# Working through a minibinder interface, mutation by mutation

The starting design is a 94-residue minibinder, modelled against an IrrE N-terminal-like domain-containing protein from Lactobacillaceae.

Target sequence: MTPFEKLISQHPKLKFKMKPMPGGLSGLTLGDEIYINPNRSSVTQYEVLLEELAHHATTVGDITAQDTQDKVKQELYARSVAHQEAVPLDGLINCFEEQLWAVDEMAEYFNVSPKYLLEAIDNYRSKNGELFKYNGYYFDLTHGVNITKI

Starting design: MKYAVVLGISEPSQKALLKGQPYLWIKGNHILVVQKIGENEAKVTIFDGRKSLPPMLAKLEIKDNKIFLVFDEEGEKVIEKYKEALKLEIVEKN

The binder's second strand lies along target residues 143 to 146, held by backbone hydrogen bonds from Leu24 and Ile26. Its first helix rests against the target's Tyr138 and Thr148, while its Ser10 and Ser13 hydrogen-bond to the target's Asp140. Throughout, residues numbered above 94 belong to the target, and all others to the binder.

All structures and outcomes here come from computation, not experiment. Each variant is built on the running best, initially the starting design, and compared with it.

## Gly8 to Pro and Ala16 to Leu

Gly8, in the first strand, grazes the target's His143, and Ala16, in the first helix, rests on Thr148. With both mutations, predicted binding deteriorates sharply, and no reliable pose emerges. Proline may distort the strand, or leucine may crowd the interface.

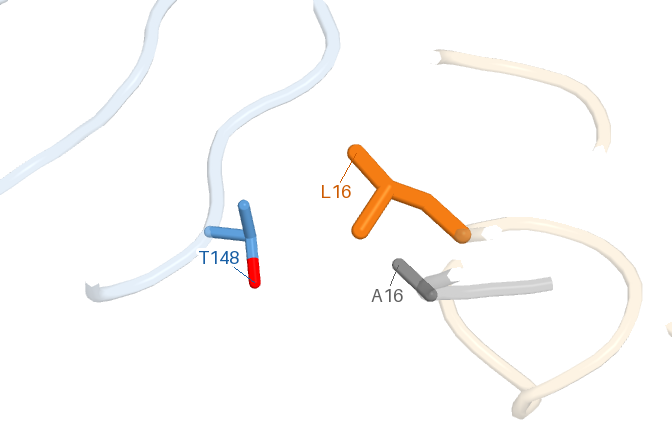
Ala16 to Leu beside Thr148, with the old side chain gray, the new one orange and target residues blue. Only one of the repeated predictions is pictured each time, with dashes for its possible hydrogen bonds; only those that persist from model to model count as bonds in the text.

## Ser13 to Gln

Ser13 hydrogen-bonds to the target's Asp140. All told, the variant is predicted to bind much more weakly. Its placement is uncertain, but glutamine may be too long to reproduce serine's close-range bond.

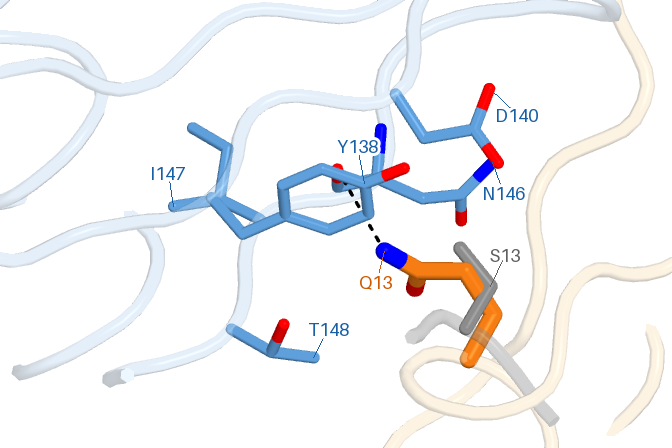
Ser13 to Gln near the target's Tyr138, Asp140 and Asn146.

## Gln21 to Met

Gln21, in a loop, hydrogen-bonds to the backbone of the target's Ile147. With methionine here, computed affinity falls steeply. The complex cannot be modelled with confidence, though losing the amide's bond could contribute.

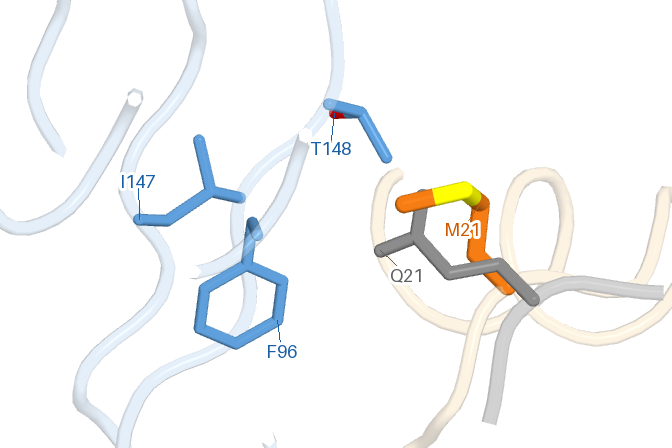
Gln21 to Met near the target's Phe96, Ile147 and Thr148.

## Ser13 to Arg and Leu24 to Val

Ser13 bonds to the target's Asp140, while Leu24 leans on Trp101 and bonds through its backbone to Asn146. The variant is expected to lose much of its affinity. No dependable pose shows whether the long arginine or the shorter valine is responsible.

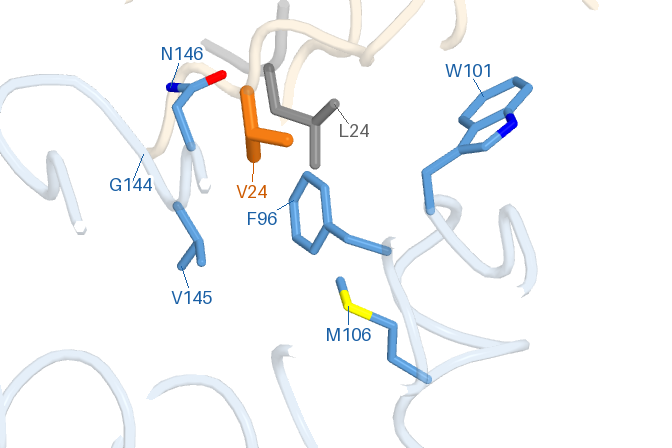
Leu24 to Val near the target's Phe96, Trp101 and Asn146.

## Pro22 to Glu and Trp25 to His

Pro22 sits against the target's Trp101, and Trp25 against His143. The predicted interface is far poorer than that of the running best, and the binder's position is unresolved. Both mutations reduce nonpolar surface, a plausible cost.

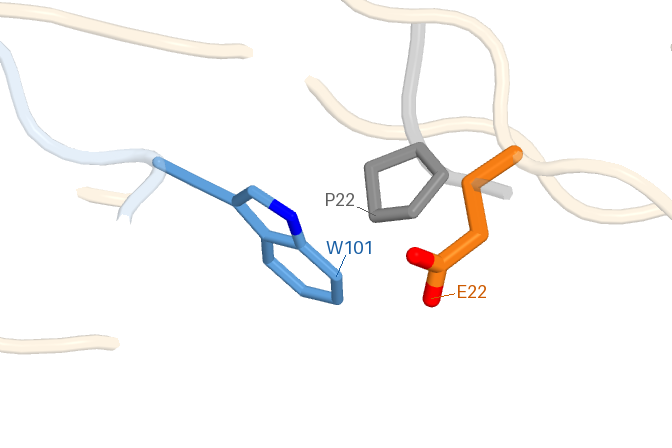
Pro22 to Glu beside the target's Trp101.

## Ile26 to Tyr

Ile26 touches the target's Leu118 and Gly144 and pairs with the backbone of His143. With tyrosine, modelled binding deteriorates. The same contacts persist, so they do not explain the loss; the rigid ring may simply fit less comfortably.

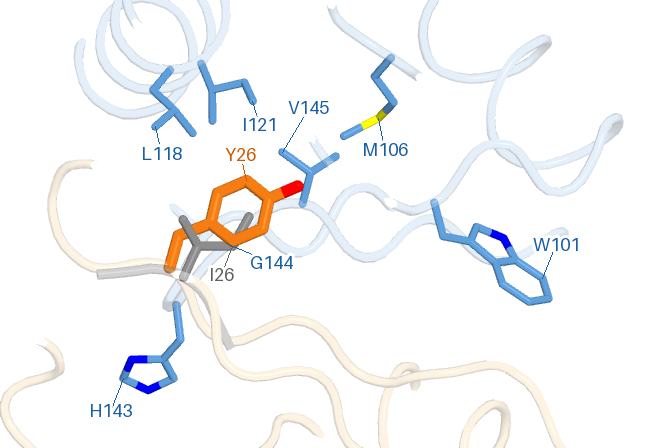
Ile26 to Tyr near the target's Leu118, His143 and Gly144.

## Ser10 to Asp and Lys27 to Tyr

Ser10 hydrogen-bonds to the target's Asp140, and Lys27 brushes His143. Overall, the variant is predicted to bind far more weakly, with no trustworthy pose. Repulsion between Asp10 and Asp140 is a reasonable suspect, although the tyrosine may share the blame.

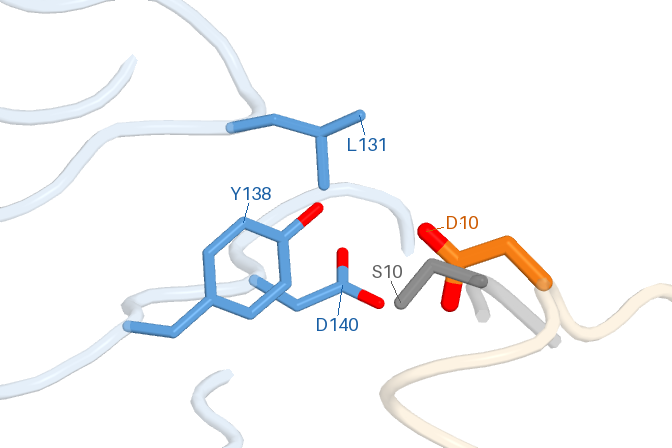
Ser10 to Asp near the target's Leu131, Tyr138 and Asp140.

## Tyr23 to Val

Tyr23, in the second strand, lies against the target's Asn146. With valine in its place, affinity is predicted to decrease. The pose is uncertain, but valine probably cannot cover the surface that the ring does.

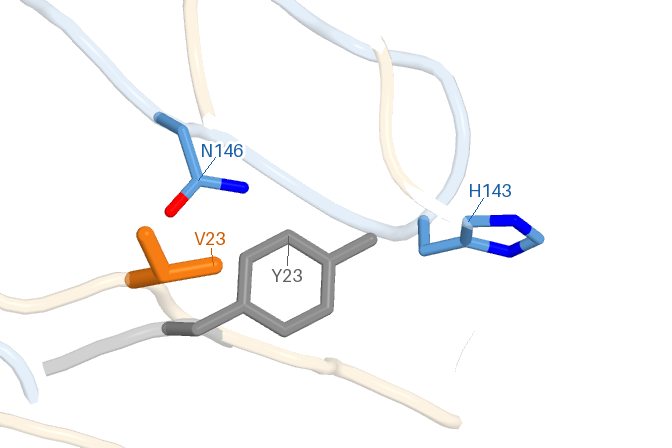
Tyr23 to Val near the target's His143 and Asn146.

## Gly8 to Lys and Gln21 to Tyr

Gly8 only skims the target's His143, whereas Gln21 bonds to the Ile147 backbone. The variant is expected to lose affinity. Lys8 settles against His143, Leu24 reaches Phe96 and Phe47 reaches Val103, but Tyr21 makes only glancing contacts. The added packing may not repay the lost hydrogen bond.

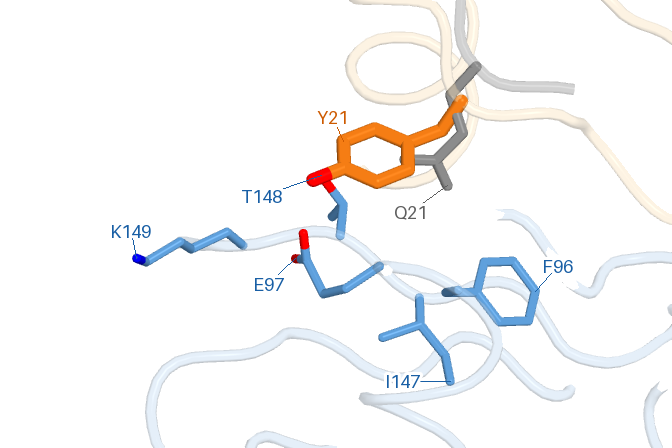
Gln21 to Tyr near the target's Phe96, Glu97, Ile147, Thr148 and Lys149.

## Tyr23 to Leu

Tyr23 covers the target's Asn146. The computed interface with leucine is far worse than that of the running best, and no convincing pose appears. Taken with the valine result, this suggests that a flat ring suits the position better than a branched aliphatic group.

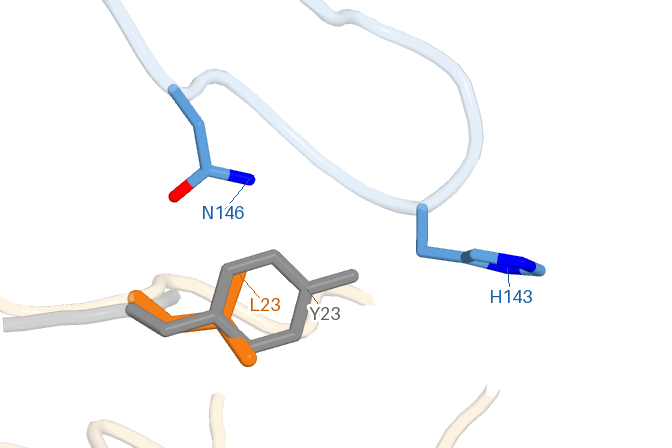
Tyr23 to Leu near the target's His143 and Asn146.

## Ile26 to Phe

Ile26 meets the target's Leu118, Gly144 and His143 backbone. With phenylalanine, predicted binding deteriorates, and the placement becomes unreliable. Since tyrosine also fares poorly, the ring itself is the likely difficulty.

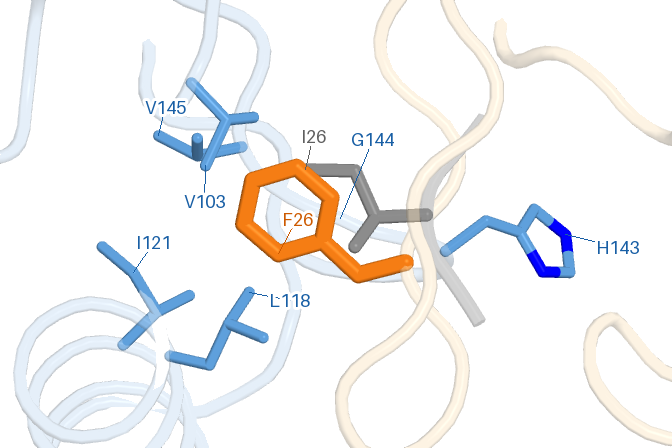
Ile26 to Phe near the target's Leu118, His143 and Gly144.

## Gln21 to Glu

Gln21 donates a hydrogen bond to the target's Ile147 backbone. In sum, the variant is predicted to bind much more weakly, with no firm pose. A charged glutamate cannot donate that bond, which may matter in this design.

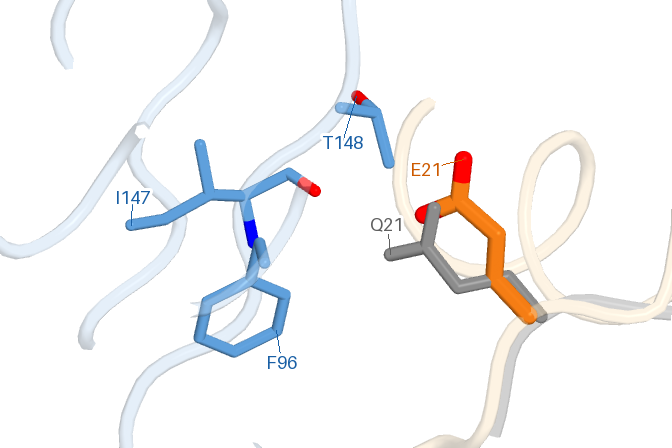
Gln21 to Glu, laid onto the earlier design's pose, near the target's Phe96, Ile147 and Thr148.

## Ile26 to Met and Asn29 to Tyr

Ile26 contacts the target's Leu118, Gly144 and His143, while Asn29, in a loop, scarcely reaches Leu118. With these mutations, predicted affinity increases, and the variant becomes the running best.

Met26 keeps the backbone pairing and lies against Gly144 and Val145. Tyr29 spreads over Val103, Pro114 and Leu118. Elsewhere, Gln21 and Leu24 meet Phe96, and Gln21 adds a hydrogen bond to Thr148. Flexible methionine may fit where rings do not, while tyrosine covers a nonpolar patch, but neither can be credited alone.

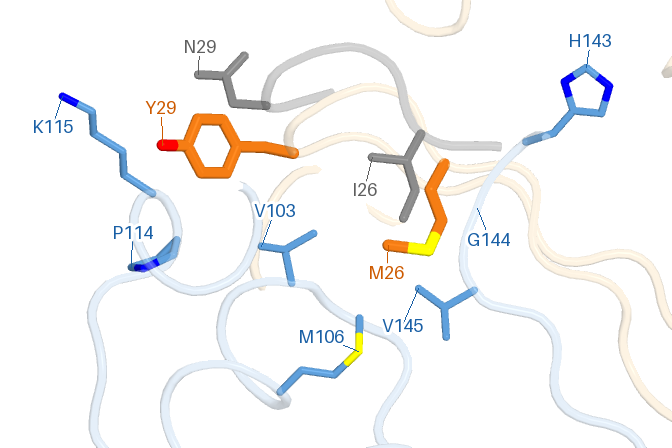
Ile26 to Met and Asn29 to Tyr near the target's Val103, Pro114, His143, Gly144 and Val145.

## Ile31 to Thr

Ile31, in the third strand, now rests on the target's Ala102 and Val103. The variant is expected to gain affinity, and it becomes the running best, retaining Met26 and Tyr29.

Thr31 nestles against Trp101 and hydrogen-bonds to its backbone, while Met26 reaches Met106 and Gln35 reaches Trp101. Threonine keeps the branching that suits a strand, and its smaller size and hydroxyl may allow a closer fit.

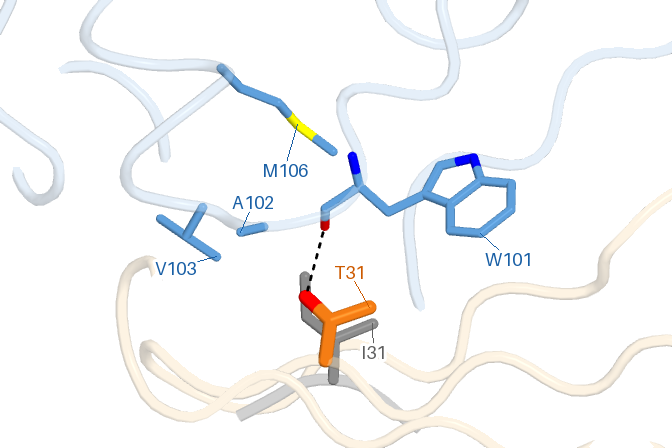
Ile31 to Thr near the target's Trp101, Ala102, Val103 and Met106.

## Pro12 to Phe and Pro22 to Ala

Pro12 touches the target's Tyr138, and Pro22 touches Trp101. The modelled interface is about as good as that of the running best, which is retained. Phe12 adds contact with Thr148 and Ala22 still meets Trp101, but Ser10 loses contact with Leu131. Gains and losses may cancel.

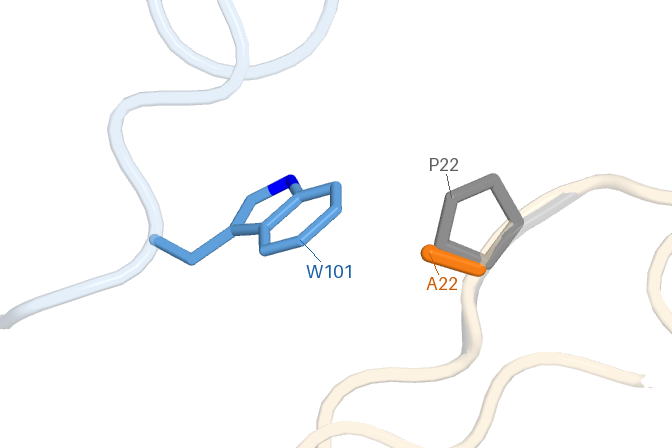
Pro22 to Ala beside the target's Trp101.

## Gly8 to Thr and Gln21 to Asn

Gly8 grazes the target's His143, while Gln21 rests on Phe96 and bonds to Ile147 and Thr148. Predicted binding holds roughly steady, and neither mutation is kept. The shorter Asn21 loses both bonds, but Thr8 bonds to His143 and Pro22 reaches Phe96, perhaps compensating.

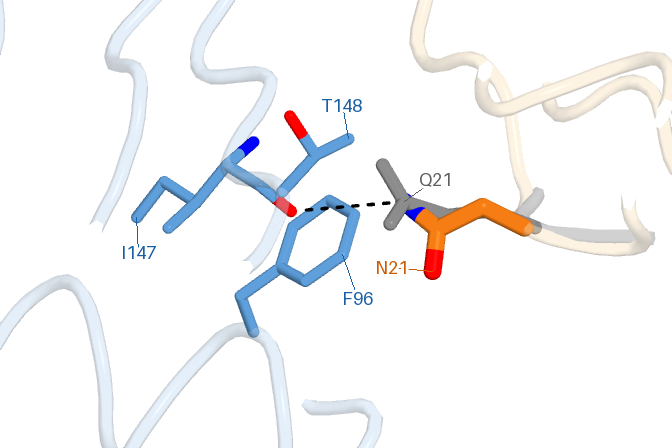
Gln21 to Asn near the target's Phe96, Ile147 and Thr148.

## Ser13 to Tyr and Thr31 to Val

Ser13 bonds to the target's Asp140, and Thr31 to the Trp101 backbone. All told, the variant is predicted to bind about equally well, so the running best stands. Both bonds disappear and Val31 makes only faint contact, while Pro22 replaces Gln21 against Phe96. Tyr13 lies across Asn146, Ile147 and Thr148, which may offset the losses. Position 13 can therefore take a large side chain in this setting.

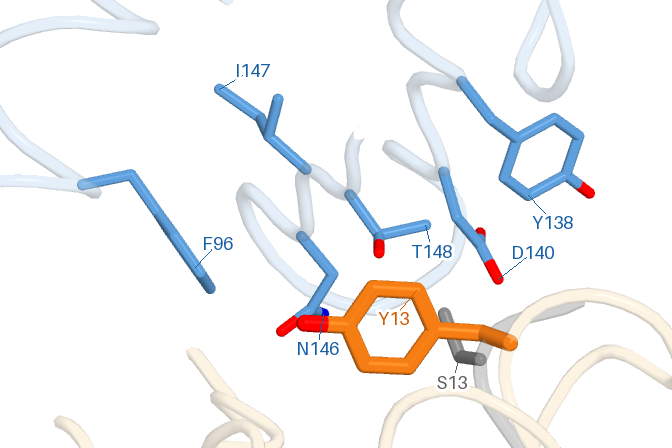
Ser13 to Tyr near the target's Asp140, Asn146, Ile147 and Thr148.

## Gln21 to Glu, with Met26, Tyr29 and Thr31 present

Gln21 here contacts the target's Phe96 and bonds to Ile147 and Thr148. With glutamate, affinity is expected to stay about the same, and the mutation is not kept. Glu21 retains only the Thr148 bond, while Pro22 meets Phe96. The same mutation is very costly in the starting design, so the broader interface probably makes the Ile147 bond dispensable.

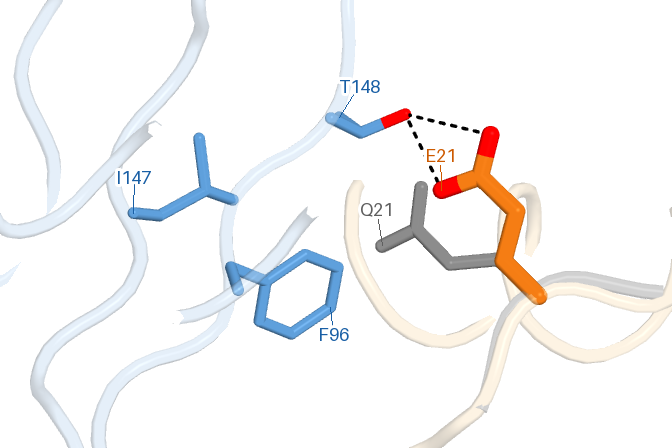
Gln21 to Glu near the target's Phe96, Ile147 and Thr148.

## The resulting design

The best design carries Ile26 to Met, Asn29 to Tyr and Ile31 to Thr. Its interface is modelled with confidence, and it is predicted to bind far better than the start. Among its other contacts, Val33 and Phe47 rest on the target's Trp101, and Arg50 forms a salt bridge with Glu108.

Final sequence: MKYAVVLGISEPSQKALLKGQPYLWMKGYHTLVVQKIGENEAKVTIFDGRKSLPPMLAKLEIKDNKIFLVFDEEGEKVIEKYKEALKLEIVEKN

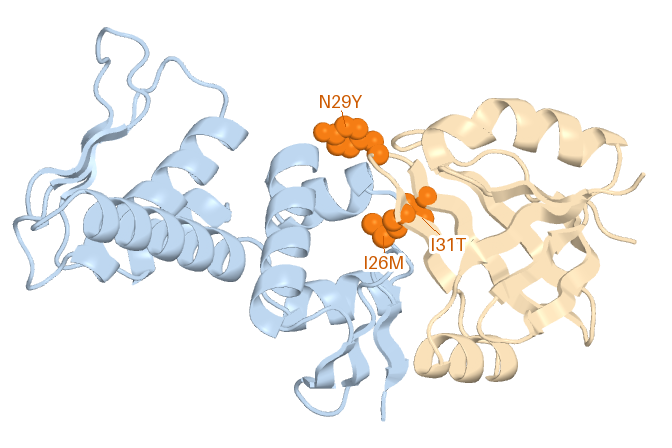
The final complex, with the target pale blue, the binder pale orange and the side chains that differ from the start as orange spheres.

## What this target wants from a binder

The predictions favor a strand that pairs with the target's His143 and Asn146, with Tyr23, Leu24 and Trp25 preserved. They favor flexible methionine at binder position 26 together with tyrosine at 29, covering nonpolar surface around the target's Met106, Pro114 and Leu118. At 31, they favor threonine, whose hydroxyl reaches the Trp101 backbone.

Serines at 10 and 13 suit the target's Asp140, and glutamine at 21 suits Ile147 and Thr148. Once the interface is broader, positions 13 and 21 tolerate some alternatives, without predicted gain.

The predictions disfavor aromatic rings at 26, valine or leucine at 23 and, in the starting design, glutamine at 13 and methionine or glutamate at 21. An acid facing Asp140 and a proline in the first strand are also suspect, though each is tested only alongside another mutation.